Editing a minibinder against a bacterial 8-oxo-dGTP diphosphatase

The target was a bacterial 8-oxo-dGTP diphosphatase: MIMTTICYLQKDGKTLFMHRIKKKNDINEGKWIGVGGKFEPGEDPETCVTREVYEETGYVLDKLNFVGFVTFPGIVNGEDEGMFLFTSDCFHGSFKPSVDEGQLEWIPDEKIPQLNLWEGDRYFFDWFKQDRKVLACFTYENDQLVQKKIHFY

The starting design was a helical minibinder of 75 residues: RSPLEFARRHGLNRERLRELLRAAVRSAESLAAEGQVSPGAAWVARQLRPGADELPPEDRELYDRLSRIIEAVRQ

Computed backbone of the complex, before any changes:
Amino acid sequence: MIMTTICYLQKDGKTLFMHRIKKKNDINEGKWIGVGGKFEPGEDPETCVTREVYEETGYVLDKLNFVGFVTFPGIVNGEDEGMFLFTSDCFHGSFKPSVDEGQLEWIPDEKIPQLNLWEGDRYFFDWFKQDRKVLACFTYENDQLVQKKIHFY
Amino acid sequence: RSPLEFARRHGLNRERLRELLRAAVRSAESLAAEGQVSPGAAWVARQLRPGADELPPEDRELYDRLSRIIEAVRQ
């Protein structure tokens, strides 16, 4: 299983998204996603998300809110992905966005429904509004969500 | 691993490395008031630990302060 993290940074009624553009062989091409990436050897989820946020944004995370864990059967060229989902509204440092992954934009929260999101990712914004932790499994076929399992704990 | 290798890996000149250390110290101080360890501050401290003795004096003072704050919270 390919292990990943994703973090939605939040401040002043806005959420930071990566608009995935102009990247060959990117399964996320054209989508808006949170900041994150794959584990490096020896990392735990907190270390991975902290590193990825620094590398992509320049921010040092003060706090993390763990929201849940989502599996995606077969989504990475037949390999399963397991993704640790976080939010944070507390971070320091100078915003120095990387241009290699796409374009970072602060999106007003009221405009999030208008973004080109993965259908399953729309559920995350409901989960952020409540305190239970989530285990979920999202199955995609041809970029369409064809099956979902969602459990709150 | 030395602070120079960390800085080169992340594209940091000396000024940016010092700014990162200052941000990490502020993060550590903010969370220490709540009895917590900042994930970002802890990560910076771990990255710089293997070569901290090679830091210029002002940067070494920031690193030492960062390390002491984190250690104090963990006790």
């Amino acid at each position: 299983m390919i292990m990943t993290t994703i973090c939605y940074l939040q401040k002043d009624g806005k959420t930071l998204f990566m608009h995935r553009i102009k990247k060959k062989n990117d399964i996320n091409e054209g989508k808006w996603i949170g900041v994150g990436g794959k584990f490096e050897p020896g990392e735990d989820p907190e270390t991975c998300v902290t590193r990825e946020v620094y590398e992509e944004t320049g921010y040092v995370l003060d706090k993390l809110n763990f929201v849940g864990f989502v599996t995606f059967p077969g989504i990475v060229n037949g390999e399963d992905e397991g993704m640790f989902l976080f939010t944070s509204d507390c971070f320091h440092g100078s915003f120095k966005p990387s241009v290699d992954e796409g374009q970072l934009e602060w999106i007003p929260d009221e405009k999030i429904p208008q973004l080109n999101l993965w259908e399953g990712d729309r559920y995350f914004f409901d989960w952020f509004k409540q305190d239970r932790k989530v285990l979920a499994c999202f199955t995609y076929e041809n970029d369409q969500l064809v099956q979902k399992k969602i459990h709150f704990y | 691993r030395s602070p120079l290798e960390f800085a080169r890996r992340h594209g940091l000149n000396r000024e940016r490395l010092r700014e990162l250390l200052r941000a990490a110290v502020r993060s550590a101080e903010s969370l220490a008031a709540e009895g917590q360890v900042s994930p970002g501050a802890a990560w910076v401290a771990r990255q710089l630990r293997p070569g901290a003795d090679e830091l210029p004096p002002e940067d070494r003072e920031l690193y030492d302060r960062l390390s002491r704050i984190i250690e104090a919270v963990r006790q």

The site comprised a target helix bearing T47, R51, Y54 and E55, and loops around V60 to L64 and H92 to K96. Binder W43 lay against the helix, while binder S38 and G40 hydrogen-bonded to the backbone of target L61. All structures and outcomes described here were predicted by computation, and none was measured. Each variant was built on, and compared with, the best design so far, called the incumbent.

The first variant, R49E, ranked far lower than the start. Binder R49, in helix 3, had no steady target contact, yet with glutamate there the binder could not be placed reliably. The contacts did not explain the cost of this charge reversal.

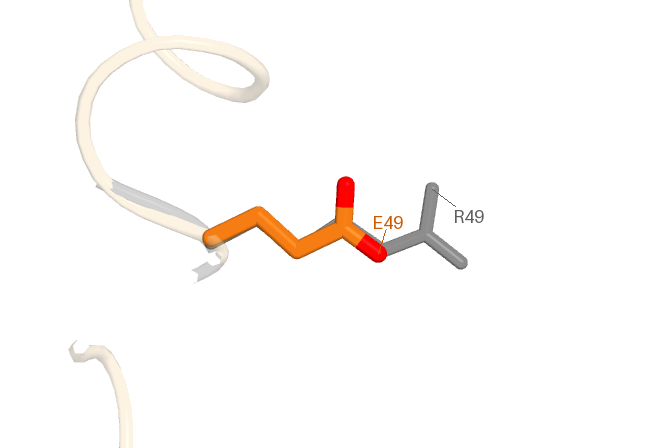
R49E on the earlier pose, with the old side chain gray and the new orange; target residues, blue in close-ups, are too distant to appear. Here and below, any dashes link polar atoms that lie close in one sampled model; the text follows the consensus of the predictions, so the two can differ.

Y63F ranked higher and became the incumbent. The edit removed a hydroxyl from binder helix 4, where neither ring engaged the target, so any benefit was presumably indirect, perhaps through the binder's own packing.

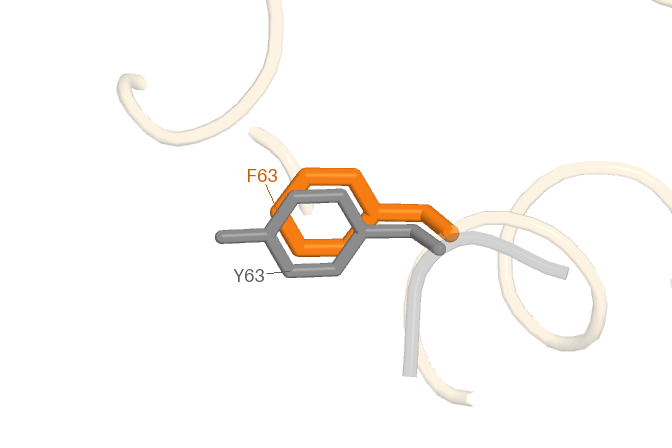
Y63F, with no target residue near enough to draw.

R46V was far inferior by the score. The arginine in binder helix 3 had hydrogen-bonded to target T47, and the variant had no dependable pose. Valine cannot make that bond and suits helices less well, either of which may have mattered.

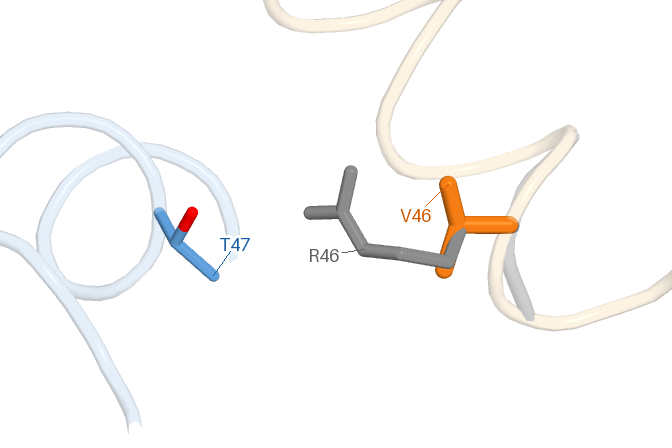
R46V on the earlier pose, beside target T47.

L12M/R46H also ranked far lower. Binder L12, in a loop, had only grazed target Y54, whereas R46 had bonded to target T47. The binder's placement became uncertain. A histidine too short to replace arginine would fit the valine result, although the methionine could have contributed.

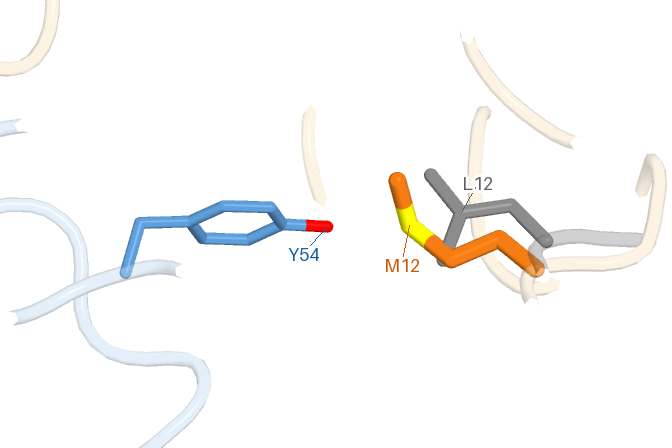
L12M on the earlier pose, beside target Y54.

R16L/S27N fell far below the incumbent. In binder helix 2, R16 had rested against target K96 despite their like charges, and S27 had hydrogen-bonded to target D62. Removing the charge and enlarging the serine left no convincing pose, and the two effects could not be separated.

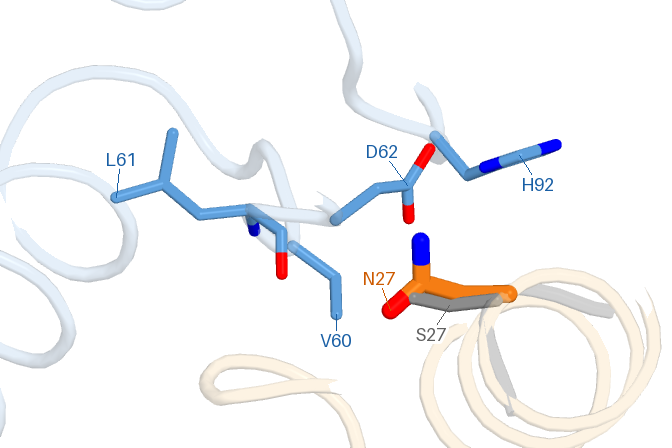
S27N on the earlier pose, among target V60, L61, D62 and H92.

P3V/R16Q was much inferior by the score. Binder P3, in helix 1, had no lasting target contact, while R16 had lain against target K96. The complex again became uncertain. Losing the arginine was a plausible cause, but the proline edit could not be excluded.

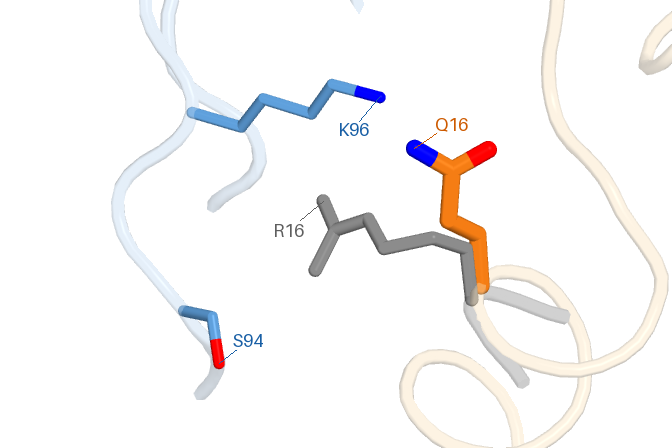
R16Q on the earlier pose, near target S94 and K96.

A23H ranked lower. The alanine in binder helix 2 had lightly touched target V60, H92 and G93. Histidine settled against G93 alone, and binder R16 lost its packing with target K96. The larger ring may have nudged the helix out of a close fit.

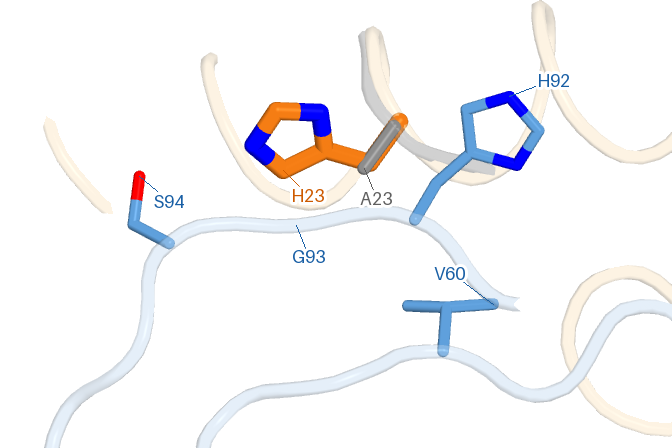
A23H among target V60, H92, G93 and S94.

With A24W/S27F, the design ranked far lower. Binder A24 had brushed target V60, and S27 had bonded to target D62. With aromatic rings at both helix 2 positions, no reliable arrangement emerged. Crowding and the loss of a partner for the aspartate were both likely reasons.

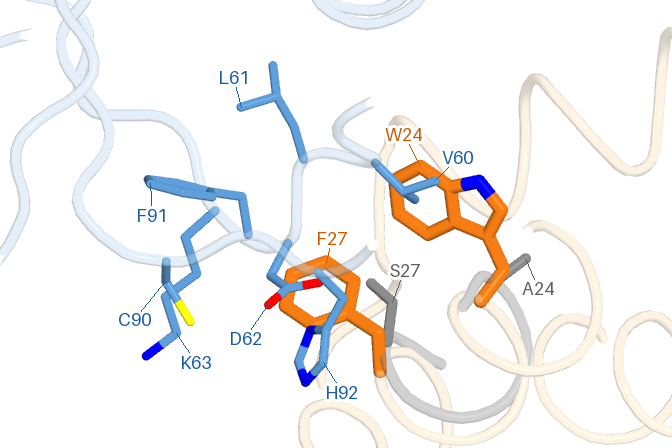
A24W and S27F on the earlier pose, facing target V60 to K63 and C90 to H92.

R16N was far inferior by the score. Unlike the arginine that had leaned on target K96, asparagine found no steady partner, and the binder took a different pose. This edit isolated position 16 and suggested that arginine's long reach was worth more than any repulsion from the lysine.

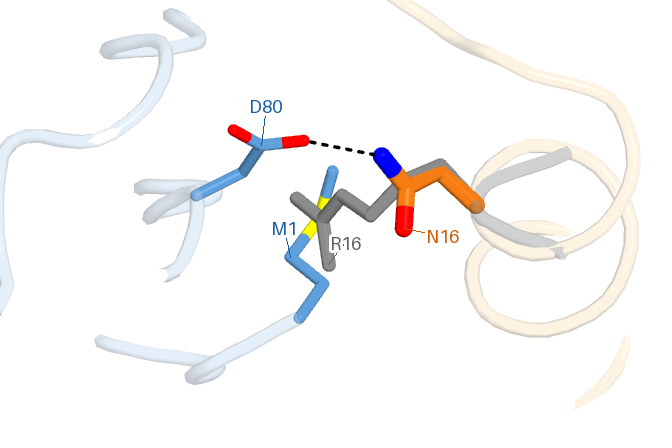
R16N, with the old binder laid onto the new pose and target M1 and D80 drawn.

L20T ranked higher and was carried forward with Y63F. Leucine in binder helix 2 had packed against target Y54; threonine kept that contact and added a hydrogen bond to it. Binder F6 also reached Y54, and binder R9 gained a salt bridge to target E55 while nearing the like-charged R51. Tyrosine offers both a ring and a hydroxyl, which probably made a small, partly polar neighbor a good match.

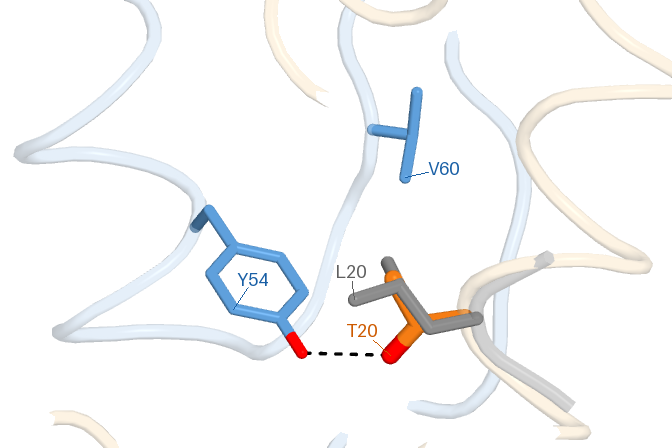
L20T beside target Y54 and V60.

R16L/V44E ranked far below the new incumbent. Binder R16 had contacted target K96, and V44, in helix 3, had just reached target V60. The variant could not be positioned with confidence. That agreed with the other arginine replacements, though a charge beside hydrophobic V60 may have added to the damage.

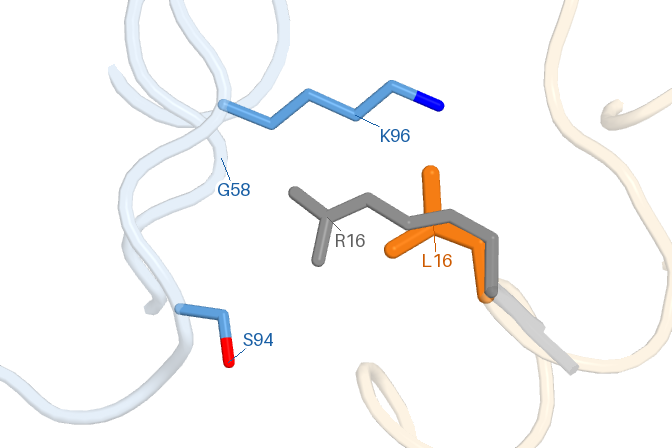
R16L on the earlier pose, near target G58, S94 and K96.

H10F/L31A was superior by the score, and both edits joined the incumbent. In binder helix 1, phenylalanine kept histidine's contacts with target Y54 and E55 and extended to R51. In helix 2, alanine gave up leucine's packing against target D62 and K63, only skimming D62. Binder S30 gained a hydrogen bond to D62, and binder S38 and P39 closed against it. The salt bridges from binder R9 to target E55 and from binder E34 to target K63 disappeared. Broader aromatic packing and a closer fit around D62 may have outweighed those losses, but neither edit could be credited alone.

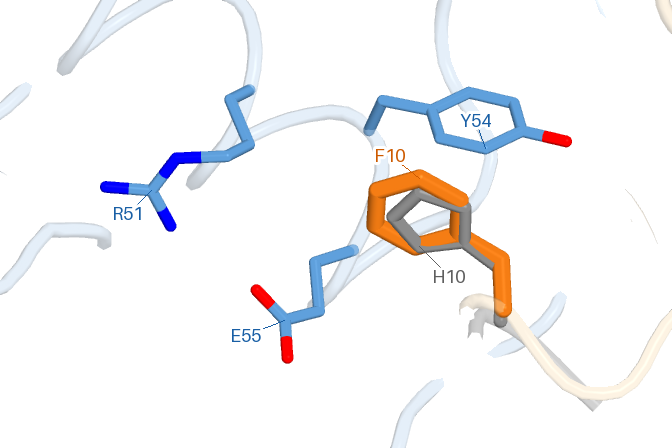
H10F beside target R51, Y54 and E55.

E61A/R65E ranked about level and was not kept. Both positions, in binder helix 4, lacked steady target contacts before and after, which probably explained their tolerance of altered charge.

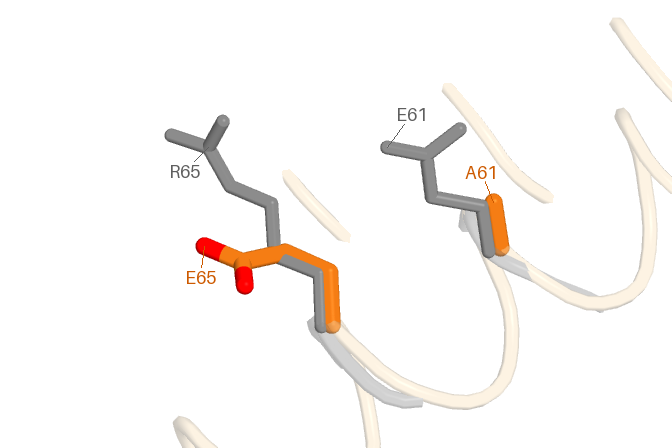
E61A and R65E, with no target residue within drawing range.

R65E alone left the ranking essentially unchanged, and the incumbent stood. Position 65 still had no target partner. The hydrogen bond from binder R46 to target T47, which had lapsed in the incumbent, returned without evident benefit. That bond alone might therefore not explain the earlier losses at position 46.

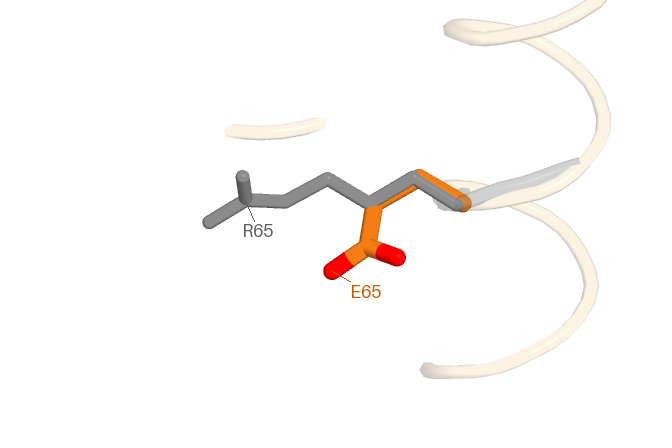
R65E, with no target residue close enough to show.

L4E/E61A was comparable by the score and was set aside. Neither the old nor the new side chains, in binder helices 1 and 4, engaged the target, consistent with the neutral outcome.

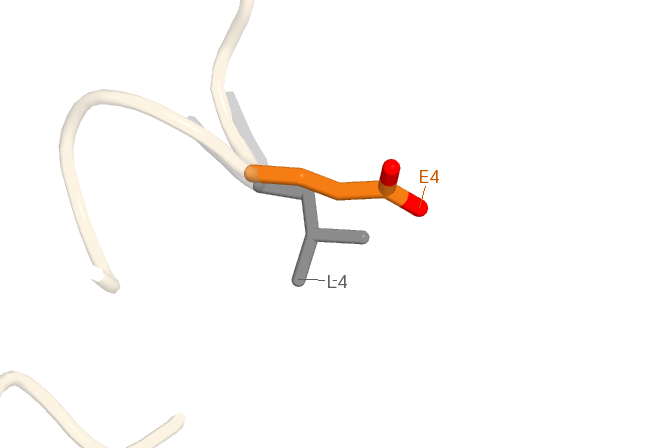
L4E, with no target residue near enough to appear.

R26S/V73A ranked about the same as the incumbent and was not adopted. Serine in binder helix 2 preserved arginine's contact with target H92, while position 73 in helix 4 stayed out of the interface. Binder S27 gained contact with H92 and binder S30 lost its bond to target D62, changes that may have offset each other.

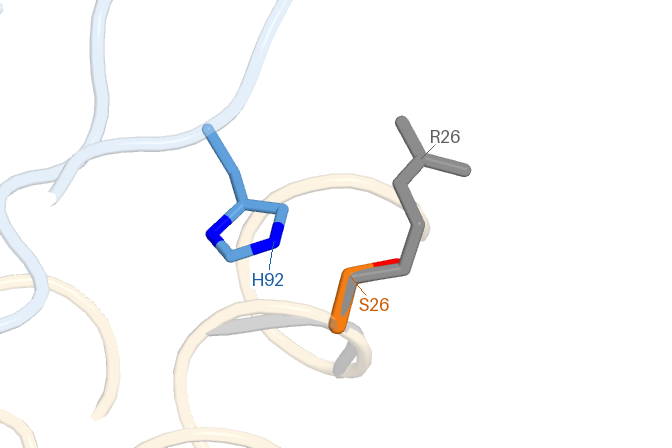
R26S beside target H92.

The best design overall carried H10F/L20T/L31A/Y63F, ranked far higher than the start and had a confidently predicted interface: RSPLEFARRFGLNRERLRETLRAAVRSAESAAAEGQVSPGAAWVARQLRPGADELPPEDRELFDRLSRIIEAVRQ

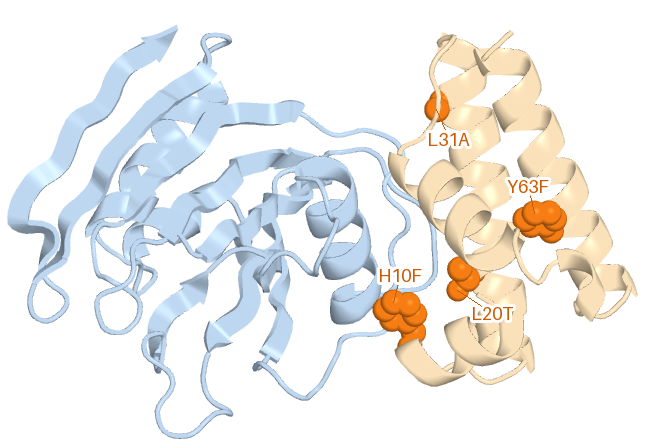
The final complex, with the target pale blue, the binder pale orange and side chains that differ from the start as orange spheres.

Against this target, the predictions favored surrounding target Y54 with aromatic binder residues F6, F10 and W43, together with a small hydrogen-bonding side chain, T20. Along the target loops they favored small binder residues: A23 against target V60 and H92, S27 and S30 bonding to target D62, and A31, which was tested only alongside F10. Binder S38, P39 and G40 held the target segment around L61, and binder R9 paired with target E40, although none of these four was edited.

The predictions also favored keeping the binder's arginines at 16, 46 and 49, even though only R16 had a steady target contact in the final model, and they preferred phenylalanine at 63, outside the interface. The edits to avoid were replacements of those arginines, added bulk at binder position 23 and, on the less certain evidence of paired edits, larger side chains at 24 and 27.